Client: The target is a DUF559 domain-containing protein from Salipiger: MRQSFFQTYDARILRQVPTPAEAQLWQALRRRQLGGAKFRRQAPVGPWLLPFVCARARLAVVLYDDATVRAEAQEMHSGLRARGWRVLWLAEDAVCADPAGALTTIEEALNND

The starting nanobody, numbered sequentially along its chain, is: QVQLQESGGGLVQAGGSLRLSCAASRSNYNFLLVNWYRQPPGMQRELVATINGADDTKYADSVKGRFTISRDRARNTVYLQMNSLKPEDTGVYYCNAILRPRFYPEQGEYWGQGTQVTVSS

This is the structural model for those sequences.
Amino acid sequence: MRQSFFQTYDARILRQVPTPAEAQLWQALRRRQLGGAKFRRQAPVGPWLLPFVCARARLAVVLYDDATVRAEAQEMHSGLRARGWRVLWLAEDAVCADPAGALTTIEEALNND
Amino acid sequence: QVQLQESGGGLVQAGGSLRLSCAASRSNYNFLLVNWYRQPPGMQRELVATINGADDTKYADSVKGRFTISRDRARNTVYLQMNSLKPEDTGVYYCNAILRPRFYPEQGEYWGQGTQVTVSS
Repeated sequence: MRQSFFQTYDARILRQVPTPAEAQLWQALRRRQLGGAKFRRQAPVGPWLLPFVCARARLAVVLYDDATVRAEAQEMHSGLRARGWRVLWLAEDAVCADPAGALTTIEEALNND
Repeated sequence: QVQLQESGGGLVQAGGSLRLSCAASRSNYNFLLVNWYRQPPGMQRELVATINGADDTKYADSVKGRFTISRDRARNTVYLQMNSLKPEDTGVYYCNAILRPRFYPEQGEYWGQGTQVTVSS
């Protein structure tokens, strides 16, 4: 079969742009800026790809919005908990409205082992 | 299961305009790549326009300058605005997309069922 247009455009074409909330949080989480914690973005944990994780603290920071399906979110939450992860949920619009407050919440979660 | 749903087709006079829409049936699926194809009567399906996750676009020469593909991220919908329509634009238009559910690494390719566009002279 002839190669399609898609086969000539690799992963660069298929990458997903971060949400505004994800972009804002990453600027403050990168390079150990928040309490010295190492965060990774778009990190695989079990069958999921999570926005932010700190492995040392076993903390997953997950963003939700109106498109988030509640039953699927609950299943993911339970699965992460079963795997020993603490899960912090932040609303996308709340992060955008008050980034400093969101970071305070994340820092408090880091400190509550 | 997630499905693609096209809308906006119909009958229009030459020189007229239509806007096609393509939406995913599940709100937590993201468009990574979207193509509009068309199939003229008795002909092979052909690529018309494409838009990727970074909003880069590409068009077939036969529609360049007349058609515009765009995305509304808030509605999670991709559009094909078709202006200055000609009888040769007649055909079934299909939305084809690479979708990935939020929080999962797996992606898949999906096709809509098609929407008829008829341009009368």

Consultant: Every structure and binding outcome here is computed, not measured.

Client: Should the combination of R26K, L32V and Y104N be avoided?

Consultant: Yes, predicted binding drops sharply. In the starting design, our reference, Arg26 in CDR1 forms a salt bridge with target Glu72, and Leu32 rests on target Leu14 and Gln16. Tyr104 in CDR3 packs against and hydrogen-bonds to target Trp48. Shorter side chains may lose that reach, but the candidate has no reliable pose to confirm it.

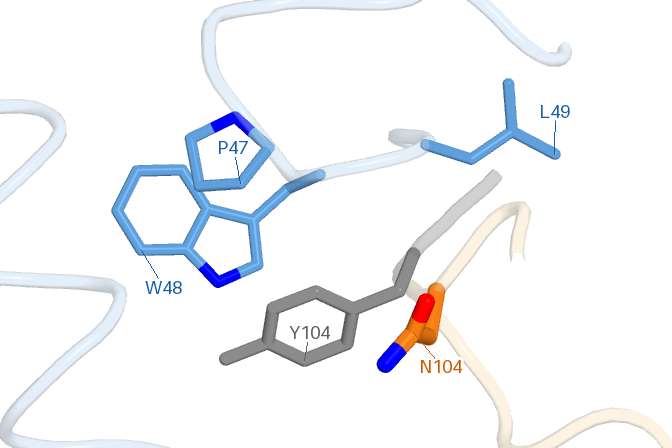
Y104N beside target Pro47, Trp48 and Leu49, with the old side chain gray, the new one orange and target residues blue. Each close-up shows one of several predicted models, with close polar atoms joined by dashes; the discussion ignores those that don't recur across predictions.

Client: Rank N35E, G53D and Y104N together against the reference: which binds more strongly?

Consultant: The reference, by a wide predicted margin. Binder Asn35 lies against target Phe6, and Gly53 in CDR2 grazes target Val17, so both new acids could face hydrophobic surface. Y104N again removes the ring next to target Trp48. With no dependable pose, I cannot separate these effects.

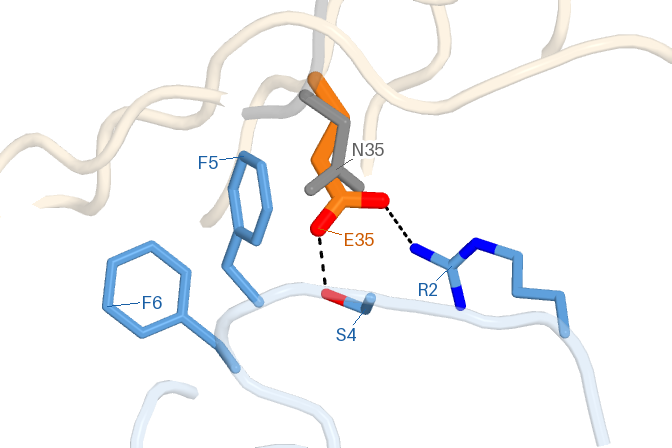
N35E near target Arg2, Ser4, Phe5 and Phe6.

Client: If the candidate with R26Y and L33M were made, would it lose grip on the target?

Consultant: Yes, its grip is expected to loosen. Tyrosine cannot replace the binder's salt bridge to target Glu72 and finds no lasting contact. Binder Leu33 nestles against target Phe6, Ile13 and Leu14, while methionine keeps only Phe6. The pose shifts, also costing binder Asn28 its hydrogen bond to target Glu72.

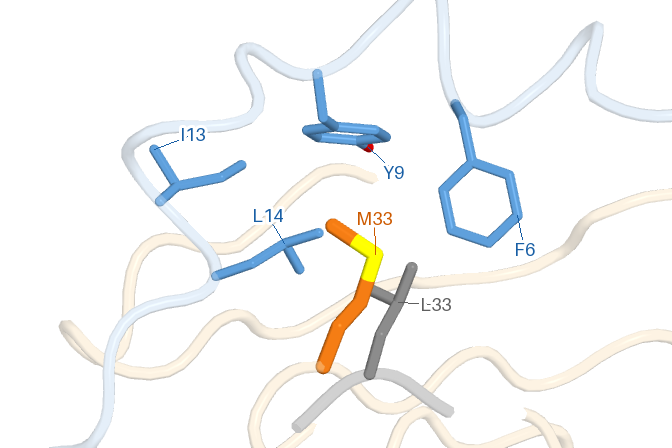
L33M with target Phe6, Tyr9, Ile13 and Leu14.

Client: Any binding penalty from L33T with E106F?

Consultant: Yes, a large predicted penalty. Threonine is smaller and more polar than binder Leu33, plausibly a poor match for that hydrophobic patch. Binder Glu106 has no persistent contact to lose, though phenylalanine could disturb CDR3. The candidate's placement is too uncertain to tell.

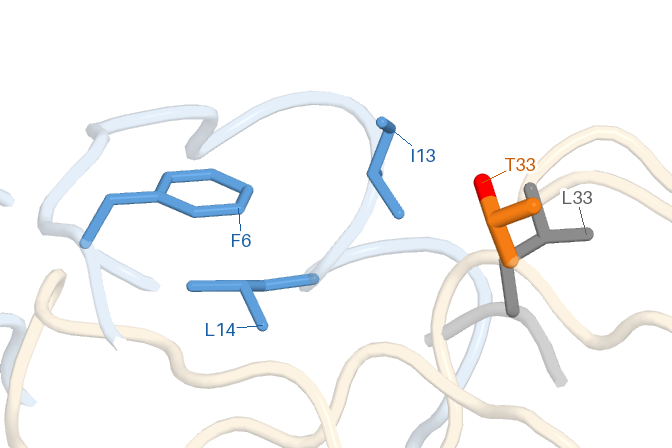
L33T near target Phe6, Ile13 and Leu14.

Client: With R26K, R100N and R102S, does the binder become less sticky toward the target?

Consultant: Yes, far less sticky in the prediction, with no trustworthy pose. In the reference, binder Arg100 hydrogen-bonds to target Gln16, and Arg102 forms salt bridges with target Glu22, Asp65 and Glu92. Losing the charge facing that acidic cluster is a likely cause, although Arg100 and Arg26 change too.

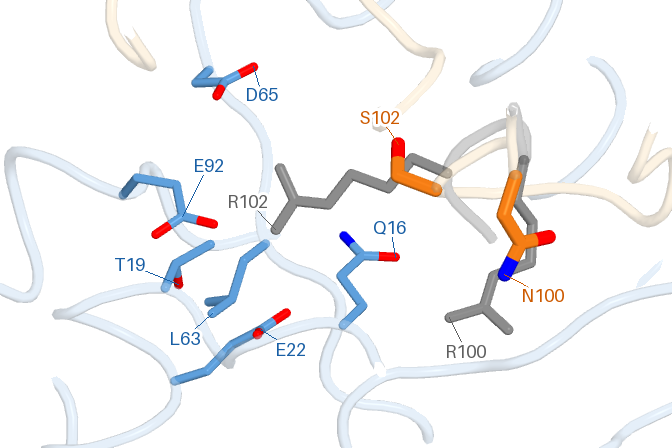
R102S and R100N laid onto the reference pose, near target Gln16, Glu22, Asp65 and Glu92.

Client: True or false: V34A with P105T would boost affinity.

Consultant: False; predicted affinity stays about level. Binder position 34 makes no steady contact either way. Binder Pro105 touches target Leu49, while threonine adds packing on target Pro44, Pro47 and Trp48. Unlike proline, it has a backbone NH to donate, and it bonds backbone to backbone with Pro47. However, the pose shifts, and hydrogen bonds from binder Ser27 to target Ala67 and binder Tyr104 to Trp48 disappear, perhaps cancelling the gain.

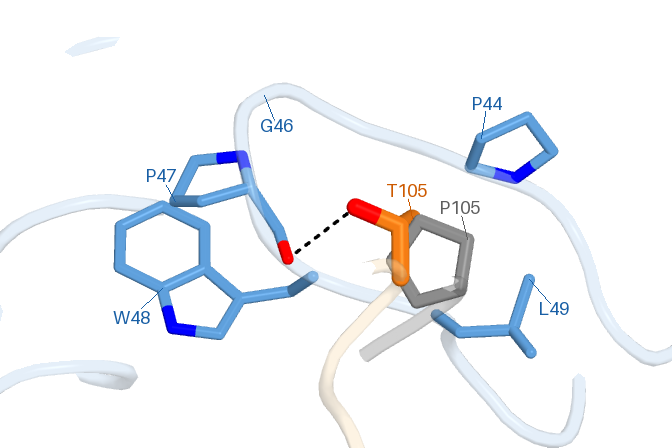
P105T beside target Pro44, Gly46, Pro47, Trp48 and Leu49.

Client: Should N35D with P105K be avoided?

Consultant: Not necessarily; the prediction is neutral, so the reference stays. Binder Asp35 trades packing on target Phe6 for a salt bridge with target Arg2. Lys105 keeps the contact with target Leu49, reaches Pro44, and hydrogen-bonds to the backbones of Gly46 and Pro47. The contacts do not explain why these additions bring no gain.

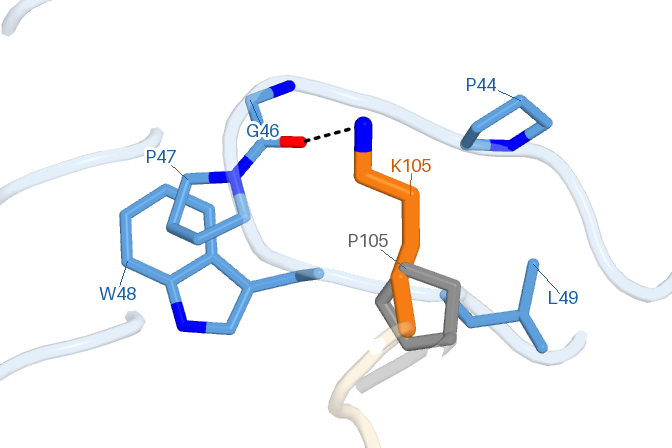
P105K beside target Pro44, Gly46, Pro47, Trp48 and Leu49.

Client: Rank L32Y, N52Y and K58Y together against the reference.

Consultant: The reference is predicted to bind more strongly. There, binder Leu32 meets target Leu14 and Gln16, while in CDR2 Asn52 brushes target Ile13 and Lys58 lies on target Phe5. Bulky rings might crowd this surface, but the candidate does not settle into a credible pose.

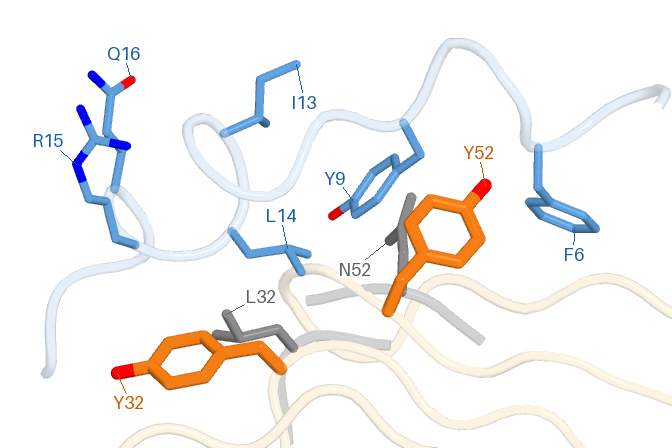
L32Y and N52Y near target Phe6, Ile13, Leu14 and Gln16.

Client: Would a candidate with S27I, L33M and Y104M lose grip?

Consultant: Yes, its modelled grip loosens. Isoleucine lacks the hydroxyl of binder Ser27, which hydrogen-bonds to the backbone of target Ala67. The methionines replace binder Leu33 at the hydrophobic patch and Tyr104 at target Trp48. No clear pose emerges, so the blame remains shared.

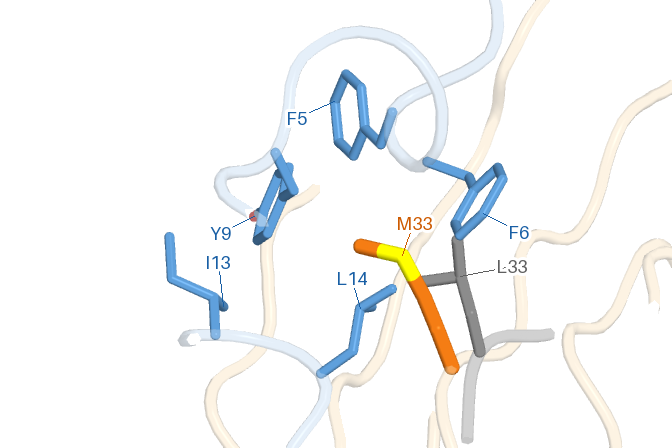
L33M near target Phe5, Phe6, Tyr9, Ile13 and Leu14.

Client: Any binding penalty from R26F, R102L and F103Y?

Consultant: Yes, a heavy one is predicted, and the pose is unresolved. Neither hydrophobic replacement can form the salt bridges of the binder's arginines. Binder Phe103 pairs its backbone with target Leu49 and packs on target Pro51, Val62 and Met76, where an added hydroxyl may also fit poorly.

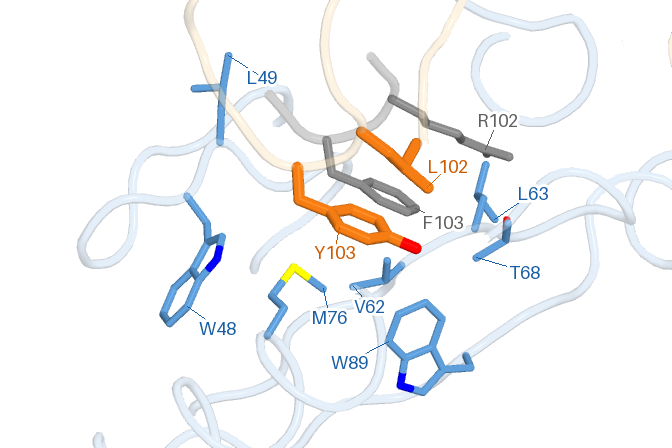
F103Y and R102L near target Leu49, Val62, Leu63 and Met76.

Client: With L32R and F103G, does the binder become less sticky?

Consultant: Yes, much less sticky, by prediction. Arginine puts a charge where binder Leu32 meets target Leu14, and glycine removes the ring that lies on target Val62 and Met76. Either could matter, and there is no convincing pose to choose between them.

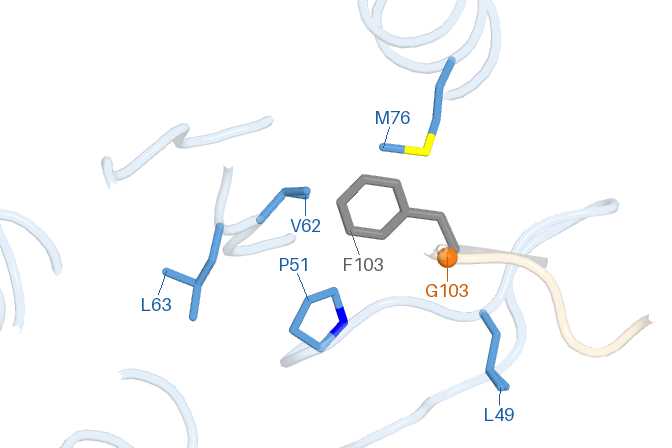
F103G laid onto the reference pose, near target Leu49, Pro51, Val62 and Met76.

Client: True or false: N96D with F103V would boost affinity.

Consultant: False; computed affinity falls steeply. Binder Asn96, at the base of CDR3, has no stable target contact, so any harm from aspartate may be indirect. Valine is shorter than binder Phe103 and branches near the backbone that pairs with target Leu49. Lacking a reliable pose, these remain guesses.

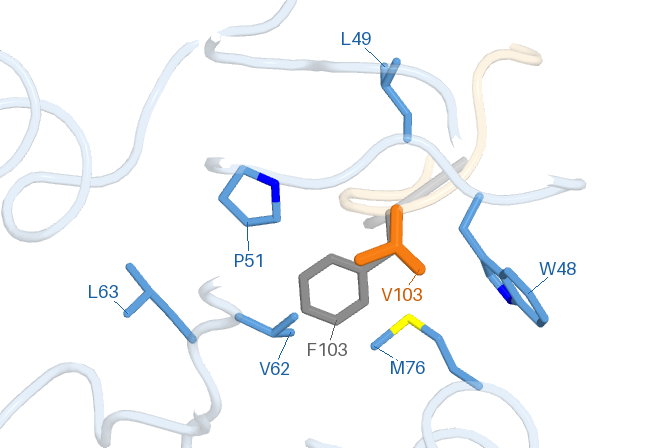
F103V near target Leu49, Pro51, Val62 and Met76.

Client: Should R26N, S27Y and N35D together be avoided?

Consultant: Yes, predicted binding drops, and the placement is uncertain. The binder loses the charge facing target Glu72 and gains a bulky ring beside target Ala67. N35D was tolerated alongside P105K, which tentatively points to positions 26 and 27.

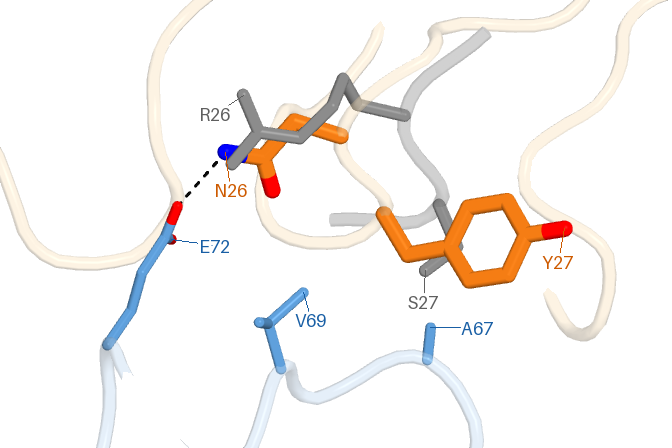
S27Y and R26N near target Ala67, Val69 and Glu72.

Client: Rank A54E with P105R against the reference.

Consultant: The candidate appears stronger in the prediction and becomes the reference. Binder Ala54 only skims target Val17, whereas glutamate packs on target Arg15 and Gln16, bringing a negative charge near a positive one. Arg105 gives up target Leu49 but packs on Pro44 and Pro47 and hydrogen-bonds to the backbones of Gly46 and Pro47. The pose shifts, bringing binder Leu47 and Thr50 onto target Phe5 while Ser27 leaves target Ala67. Lys105 made similar contacts without a gain, so Glu54 may matter, but neither mutation is tested alone.

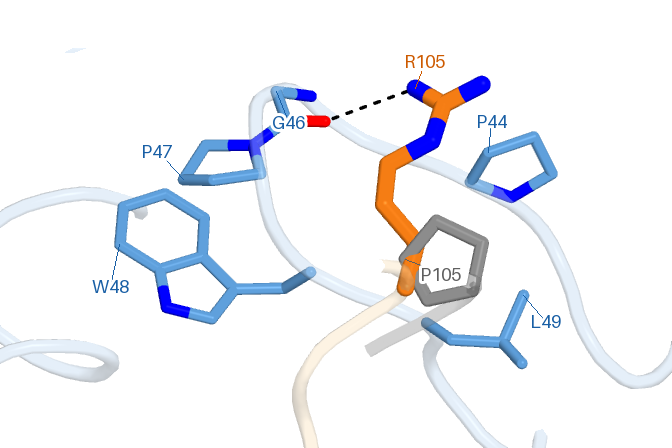
P105R beside target Pro44, Gly46, Pro47, Trp48 and Leu49.

Client: If L33I and F103G were added to this reference, would it lose grip?

Consultant: Yes, the expected grip loosens. Binder Leu33 now touches target Ser4, and isoleucine moves to target Leu14. Gly103 keeps the backbone bond with target Leu49 but gives up the ring's packing on target Val62, Thr68, Met76 and Trp89. Binder Thr50 also loses target Phe5 and Phe6. The lost packing probably outweighs the new contacts.

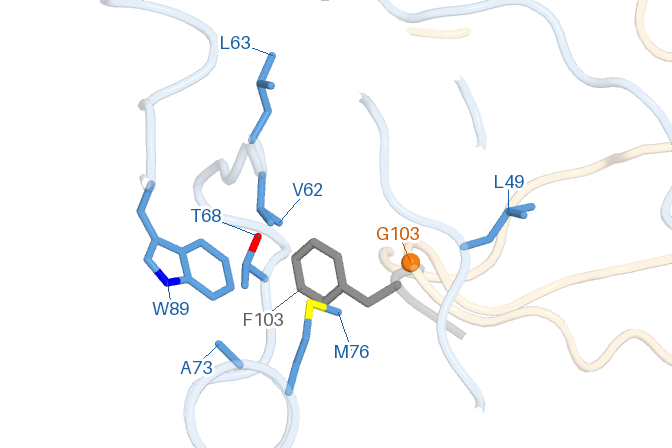
F103G near target Leu49, Val62, Thr68, Met76 and Trp89.

Client: Any binding penalty from L33I, P101K and F103G together?

Consultant: None; it's a predicted bonus, and this becomes the reference. Binder Pro101 has no steady contact, but lysine packs on target Glu72 and forms a salt bridge with it. Ile33 leaves target Ser4 for Tyr9 and Leu14, and Gly103 again keeps only its backbone bond. P101K is the sole difference from the previous candidate, so it earns the credit in this setting, probably through charge pairing and perhaps a freer loop.

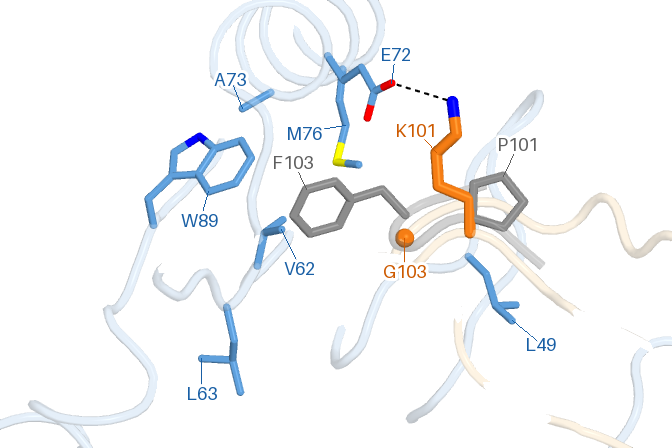
F103G and P101K near target Leu49, Val62, Glu72 and Met76.

Client: Which design comes out best overall?

Consultant: That last one, carrying L33I, A54E, P101K, F103G and P105R. It is predicted to bind far better than the start, with moderate confidence in its interface.

Its sequence is: QVQLQESGGGLVQAGGSLRLSCAASRSNYNFLIVNWYRQPPGMQRELVATINGEDDTKYADSVKGRFTISRDRARNTVYLQMNSLKPEDTGVYYCNAILRKRGYREQGEYWGQGTQVTVSS

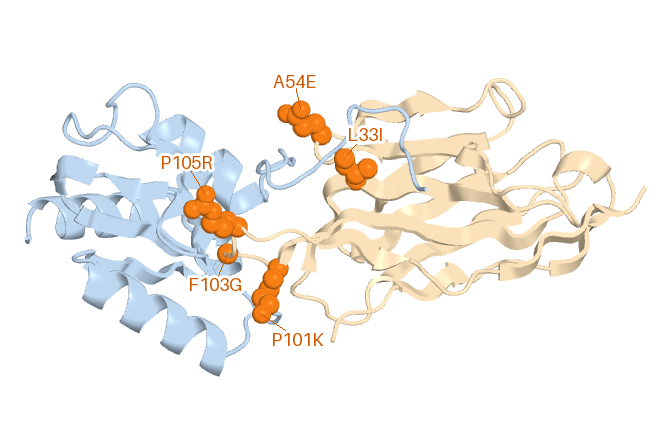
The final complex, with the target pale blue, the binder pale orange and side chains that differ from the start as orange spheres.

Client: What does this target want from a binder?

Consultant: The predictions favor positive charge in CDR3: Lys101 for target Glu72, and Arg102 for target Asp65 and Glu92. They also favor a loop backbone that pairs with the target, at binder position 103 with Leu49 and at 105 with Pro47, although replacing Pro105 does not guarantee a gain. Binder Tyr104 supplies a ring against target Trp48, and Arg100 a hydrogen bond to target Gln16.

Elsewhere, the best model has aliphatic side chains at binder positions 32, 33 and 98 around target Leu14, CDR2 covering target Phe5 and Phe6, and binder Glu54 forming a salt bridge with target Arg15.

Combinations that replace binder Arg26, Leu32, Arg102 or Tyr104, or put methionine or threonine at 33, are disfavored, though none of those mutations is isolated. Losing the Phe103 ring is also risky, since glycine there appears in an improved design only alongside Lys101.